Q: The target is the BTB/POZ domain-containing protein At4g08455-like from Hydra vulgaris.

Target sequence: MYDKPIDFSQQWLDSDTEIFVEDEALHVHKAVLILQSPVFKKMLCSEFKEKVDQRIALPGKTKASVVEMLKQIYPNPPKFNENSDIEPLLKLAREYQIDILTKKIEKELLRRPTNIDTLVLAQEFSLDKLAEKCISTISRNSFNTAKHHPKYKLLSSDNIVKISEAHINFLYTKFQINWS

Starting minibinder: MSRFDDLDDFDFSNLTPEEKEELKRFLDRARRKIRSGSGLNPDEIMAIVEDAIDEMYRRFLRALRRRRRR

The two are predicted to dock like this:
Amino acid sequence: MYDKPIDFSQQWLDSDTEIFVEDEALHVHKAVLILQSPVFKKMLCSEFKEKVDQRIALPGKTKASVVEMLKQIYPNPPKFNENSDIEPLLKLAREYQIDILTKKIEKELLRRPTNIDTLVLAQEFSLDKLAEKCISTISRNSFNTAKHHPKYKLLSSDNIVKISEAHINFLYTKFQINWS
Amino acid sequence: MSRFDDLDDFDFSNLTPEEKEELKRFLDRARRKIRSGSGLNPDEIMAIVEDAIDEMYRRFLRALRRRRRR
Repeated sequence: MYDKPIDFSQQWLDSDTEIFVEDEALHVHKAVLILQSPVFKKMLCSEFKEKVDQRIALPGKTKASVVEMLKQIYPNPPKFNENSDIEPLLKLAREYQIDILTKKIEKELLRRPTNIDTLVLAQEFSLDKLAEKCISTISRNSFNTAKHHPKYKLLSSDNIVKISEAHINFLYTKFQINWS
Repeated sequence: MSRFDDLDDFDFSNLTPEEKEELKRFLDRARRKIRSGSGLNPDEIMAIVEDAIDEMYRRFLRALRRRRRR
């Protein structure tokens, strides 16, 4: 659709909706927001306002994080890199229920090293595929040191059970003990 | 950790089927305790697995002593 980065600070391509954040208006398209977010759909459509103000205030949010969220739900989203600050986007994706963004972030985190820090994040945001990979990695590579990790106490009992069972399964395989 | 890393150095290929079955029983018991252990905190769950590994290690050493240090 576009060859250049989107500039949300001015009206563009018949934009019909404004997001207000940090005293600035971001010009967007209602159709894009409601397609990707049930929360934005409810905000823009639930009262069925007369003709009206297609304007959303996002108090307490930063312009930078909202712009990054918007870039990710429009066509040709920028790729994540190792330096991308993923957690603010993940919080926005959860708050506004933008499932495609949550899945994109999980896919990126799956490309990165997985450890207890990653599992705590996956636990908090219900990233099941990421949690499964973290459990596998921890159970094989760091089971003996897991209890010494600073964030070990944040792991749920369910995830500790899964790590422990995965470690048992690894031991069966490692020592060629048949298990069925 | 002494128990897990020590097991990496051991040659399990010389264990008899009976010895392998004994080690399997320790892992089976640990799995059952973890699955049935509602109300266990994380440290208790990890201790169950560590205990099973310790029992496996001790039984493996016993088997080696019977064979005069193979």

A: All structures and binding changes here come from computer predictions, not laboratory measurements.

Q: What does L27V, in the binder's first helix, do?

A: It is predicted to destabilize the complex greatly. L27 rests against the target's I168, L171 and Y172, whereas valine reaches only Y172 and W179. The binder's D28 also loses its hydrogen bonds to Y172. Leucine's extra length probably lets it fill this hydrophobic patch and keep the helix seated.

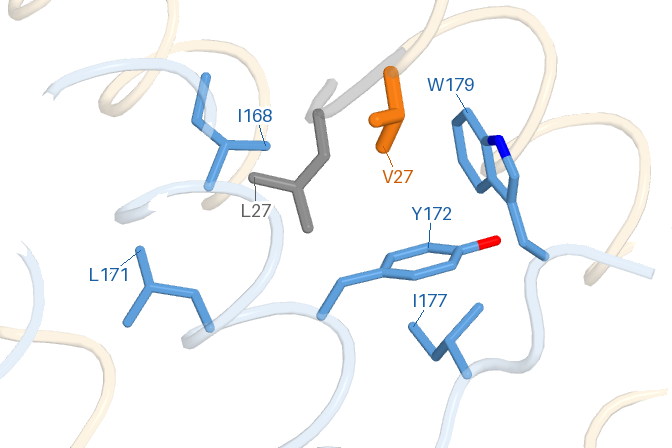
L27V near target I168, L171 and Y172, with the old side chain gray, the new one orange and target residues blue. Each close-up shows one of several predicted models, with close polar atoms joined by dashes; some don't hold up in repeat predictions, and the text doesn't count them.

Q: And F4Y, in the binder's N-terminal loop?

A: Computed binding is about the same, so the parent stays. The ring leaves the target's L171 for N144 and H167, and hydrogen-bonds to H167. Meanwhile the binder's L27 loses contact with target I168. The gains and losses may simply cancel.

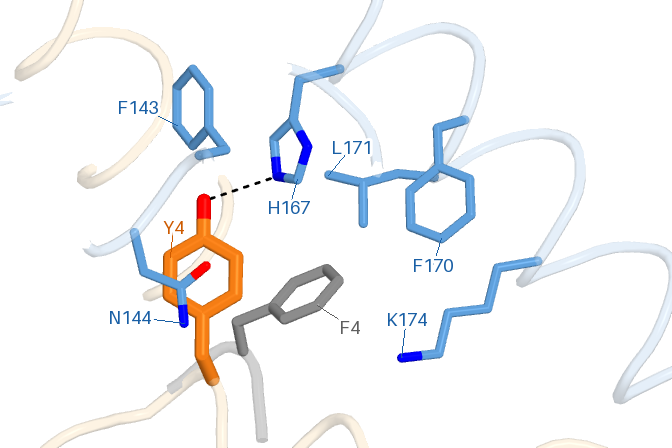
F4Y with target N144, H167 and L171.

Q: How does F12E, further along that loop, fare?

A: The modelled interaction hardly changes, and F12 is kept. Phenylalanine lies against the target's F175; glutamate touches both F175 and K174. The binder's L15 and L23 also come into contact with F175, perhaps making up for the missing ring.

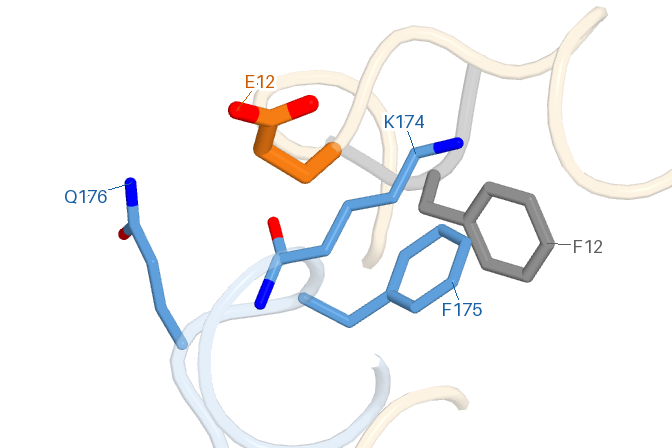
F12E near target K174 and F175, with the old binder overlaid on the new pose.

Q: What about I34W, in the first helix?

A: The modelled interface deteriorates sharply. Isoleucine sits against the target's V161, but with tryptophan the binder has no reliably predicted placement. The large ring plausibly cannot fit against the target helix here.

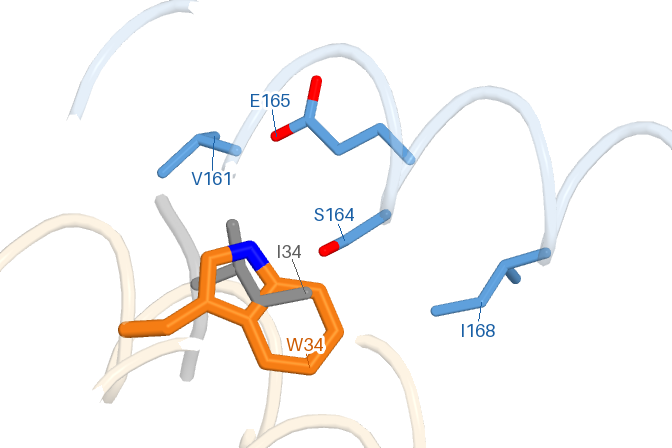
I34W with target V161, S164, E165 and I168.

Q: What happens with P42K, in the binder's second helix?

A: Computed binding goes up, and this design becomes the parent. Proline touches the target's Y152 and I160 and makes a backbone hydrogen bond to Y152. Lysine keeps the I160 contact, adds S157, and hydrogen-bonds to the backbone of K153 and L155. Its positive tip probably suits the carbonyl oxygens exposed where a target helix ends, while its long stem supplies packing.

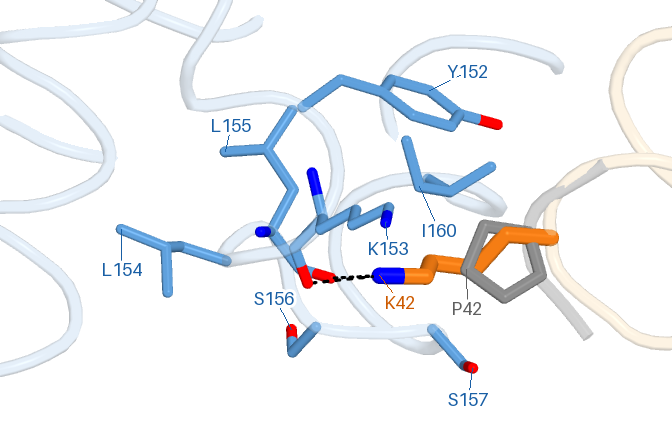
P42K among target Y152, K153, L155, S157 and I160.

Q: With K42 in place, what does K20R in the first helix do?

A: It is expected to hurt. Lysine only grazes the target's F175, while arginine hydrogen-bonds to that residue's backbone. However, the binder's K24 loses the contact it has with target W179 in this parent. That loss may contribute; a new hydrogen bond alone does not ensure a predicted gain.

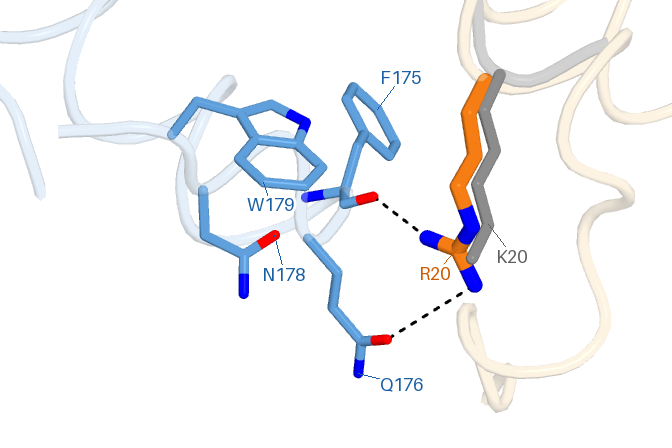
K20R beside target F175 and W179.

Q: What does I34V do?

A: The modelled interaction gets much weaker. Valine touches the target's S164, E165 and I168 as well as the original V161, while the binder's F12 comes away from target F175. The contacts do not readily explain so large a drop. Since both a larger and a smaller residue fare badly, the site seems to need something close to isoleucine's size and shape.

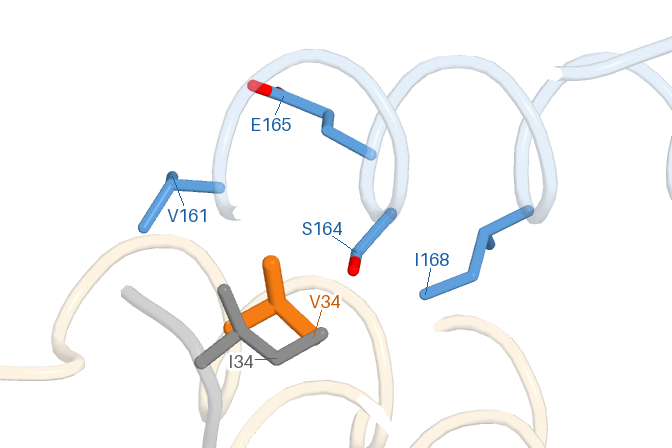
I34V with target V161, S164, E165 and I168.

Q: How about L7E, in the N-terminal loop?

A: Computed binding goes down steeply. Leucine only brushes the target's L171 and K174, and glutamate makes no consistent contact. Farther away, the binder's D43 loses its hydrogen bond to target Y152. These changes say little about the cause, though leucine may help organize the loop, where another negative charge among the aspartates could be disruptive.

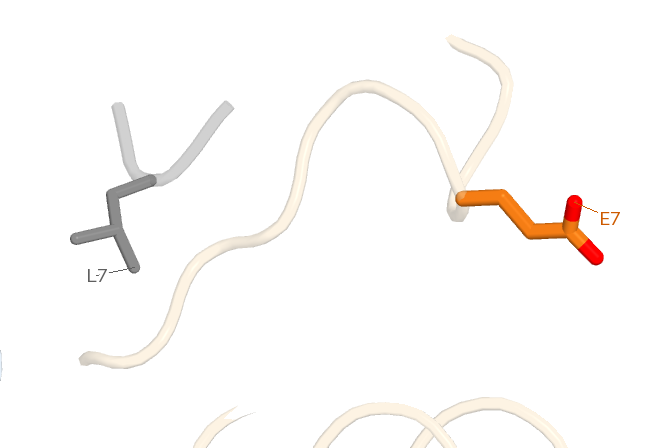
L7E, with the old binder overlaid on the new pose.

Q: And V49L, in the second helix?

A: It is expected to hurt badly. Valine nestles against the target's F143, S164 and I168; leucine keeps these and adds H167. Yet the binder's D28 loses its backbone hydrogen bond to target Y172, D43 its bond to Y152, and I45 its packing against V161. The extra bulk likely pushes the surrounding interface apart.

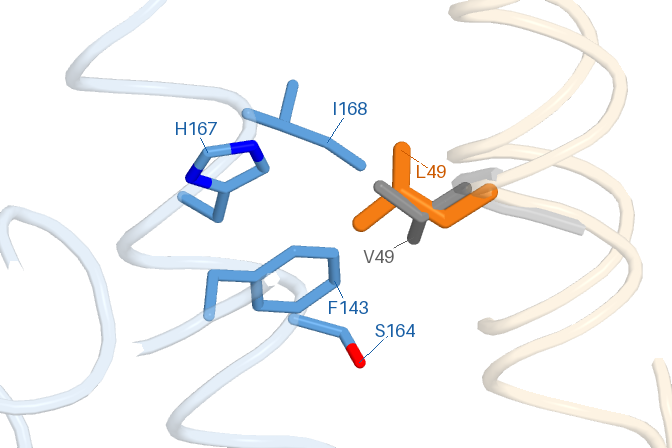
V49L with target F143, S164, H167 and I168.

Q: What is the result of E50P, next door?

A: The modelled interface deteriorates. Glutamate forms a salt bridge with the target's K147, whereas proline scarcely reaches K147 and Y152. The binder shifts, also breaking the bridges from its D8 and R35 to target K174 and E165. Losing the negative charge probably matters, and proline, which lacks a backbone NH, may also disturb the helix.

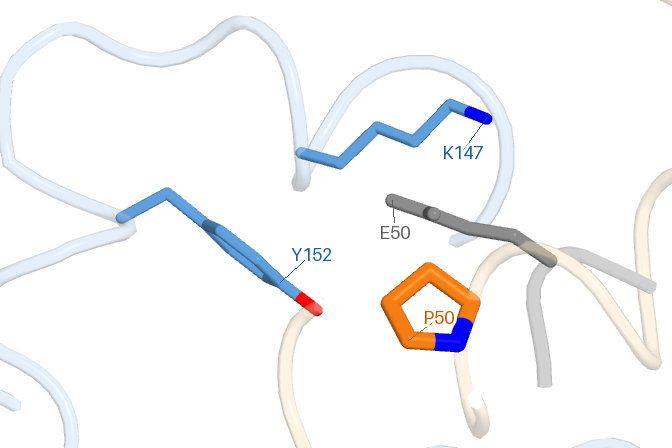
E50P near target K147 and Y152, with the old binder overlaid on the new pose.

Q: Back in the loop, what does F12W do?

A: The modelled interaction gets weaker. Tryptophan keeps the contact with the target's F175 and adds K174, so the contacts offer no clear explanation. Glutamate touches the same residues at little predicted cost, suggesting that bulk is the problem.

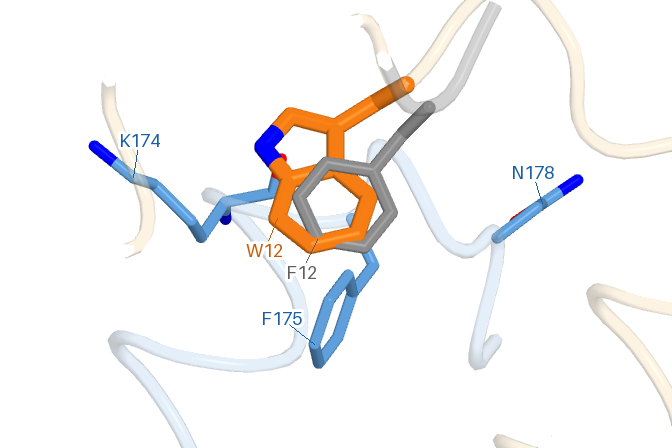
F12W with target K174, F175 and N178.

Q: How does E50M fare?

A: It is predicted to destabilize the complex severely. Methionine trades the salt bridge with the target's K147 for packing against F143. The binder's D43 also loses its bond to target Y152, and V49 its contact with S164. Methionine is comfortable in helices, so this result and proline's together point to the lost charge pair as a likely cause.

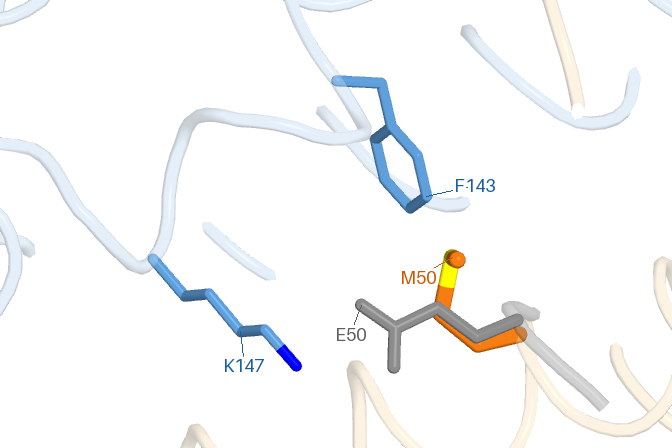
E50M with target F143 and K147.

Q: What about L23Y, in the first helix?

A: The modelled interface improves, and the mutation joins P42K in the parent. Both leucine and tyrosine lie against the target's F175, but an aromatic ring may match it better. The binder's L15 now touches F175 too, K20 meets target I177, and K42 gains a hydrogen bond to the Y152 backbone, although K24 leaves W179.

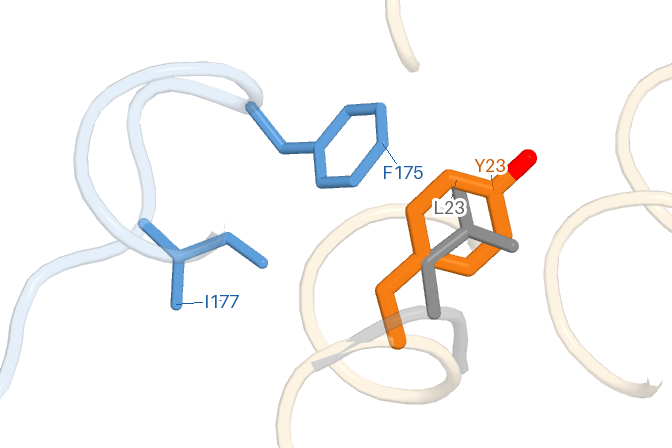
L23Y with target F175 and I177.

Q: On that parent, what does A30L in the same helix do?

A: Computed binding goes down drastically. Alanine makes only glancing contact with the target's I168, and with leucine the predictions settle on no dependable binding arrangement. A small side chain probably leaves room for the helices to pack closely.

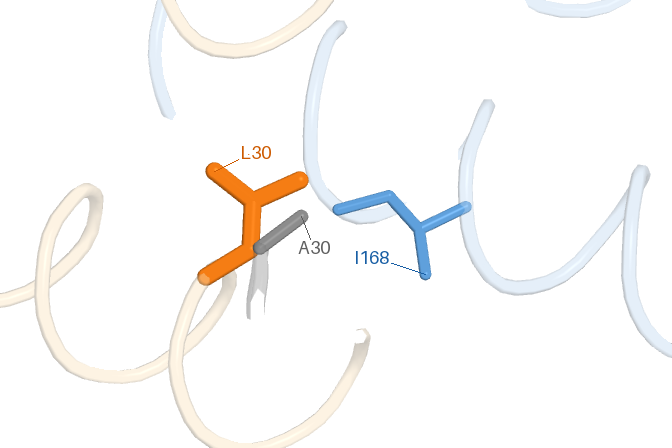
A30L beside target I168.

Q: And R31L, its neighbor?

A: The modelled interaction is essentially unchanged, so R31 stays. Arginine lies against the target's Y172, while leucine turns to E165 and I168. One packing arrangement seems to substitute for the other, with no clear need for the positive charge.

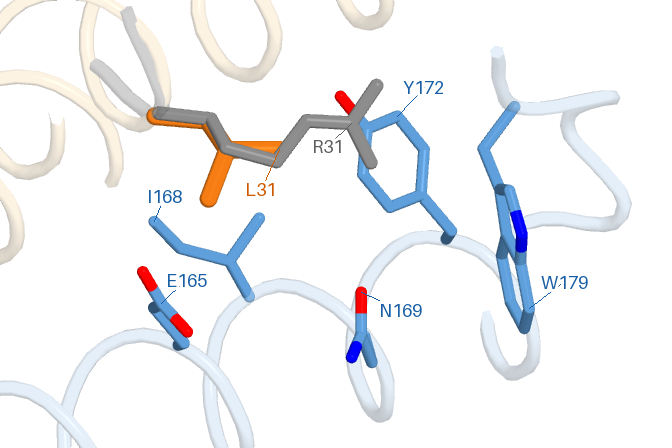
R31L with target E165, I168 and Y172.

Q: Which design is best overall?

A: The one carrying P42K and L23Y. Its computed binding is far stronger than the starting design's, and its interface is predicted with confidence.

Final sequence: MSRFDDLDDFDFSNLTPEEKEEYKRFLDRARRKIRSGSGLNKDEIMAIVEDAIDEMYRRFLRALRRRRRR

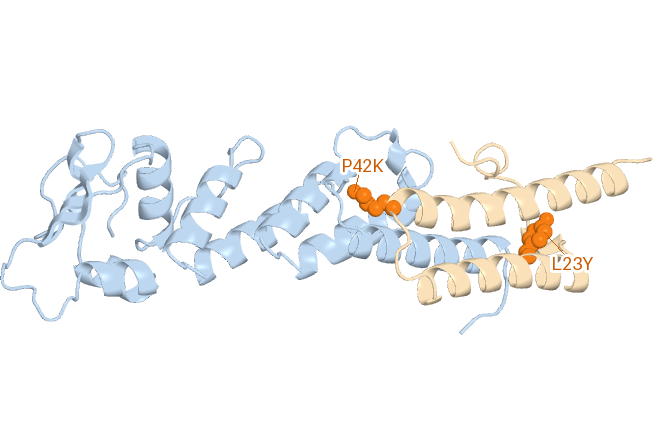
The final complex, with the target pale blue, the binder pale orange and the side chains of P42K and L23Y as orange spheres.

Q: What does this target want from a binder?

A: The predictions favor closely fitted hydrophobic side chains along the target helix running from V161 to F175. On the binder, that means leucine at 27 against I168, L171 and Y172, isoleucine at 34 against V161, and valine at 49 against F143, S164 and I168. Tyrosine is preferred to leucine at 23, beside F175. Binder I45, M46, I53 and M56 extend the packing, though no trial mutates them.

Around this core, the predictions favor lysine at binder position 42, reaching the target backbone at Y152, K153 and L155, and glutamate at 50, opposite K147. The binder's D8, D28, R35 and D43 supply further polar contacts, also without a direct test. Binder positions 4, 12 and 31 tolerate some change.

The predictions argue against added bulk at binder positions 12, 30, 34 and 49, shorter side chains at 27 and 34, glutamate at 7, arginine at 20, and giving up the charge at 50. Extra contacts at one position are often not enough; the favored designs also keep the surrounding interface largely intact.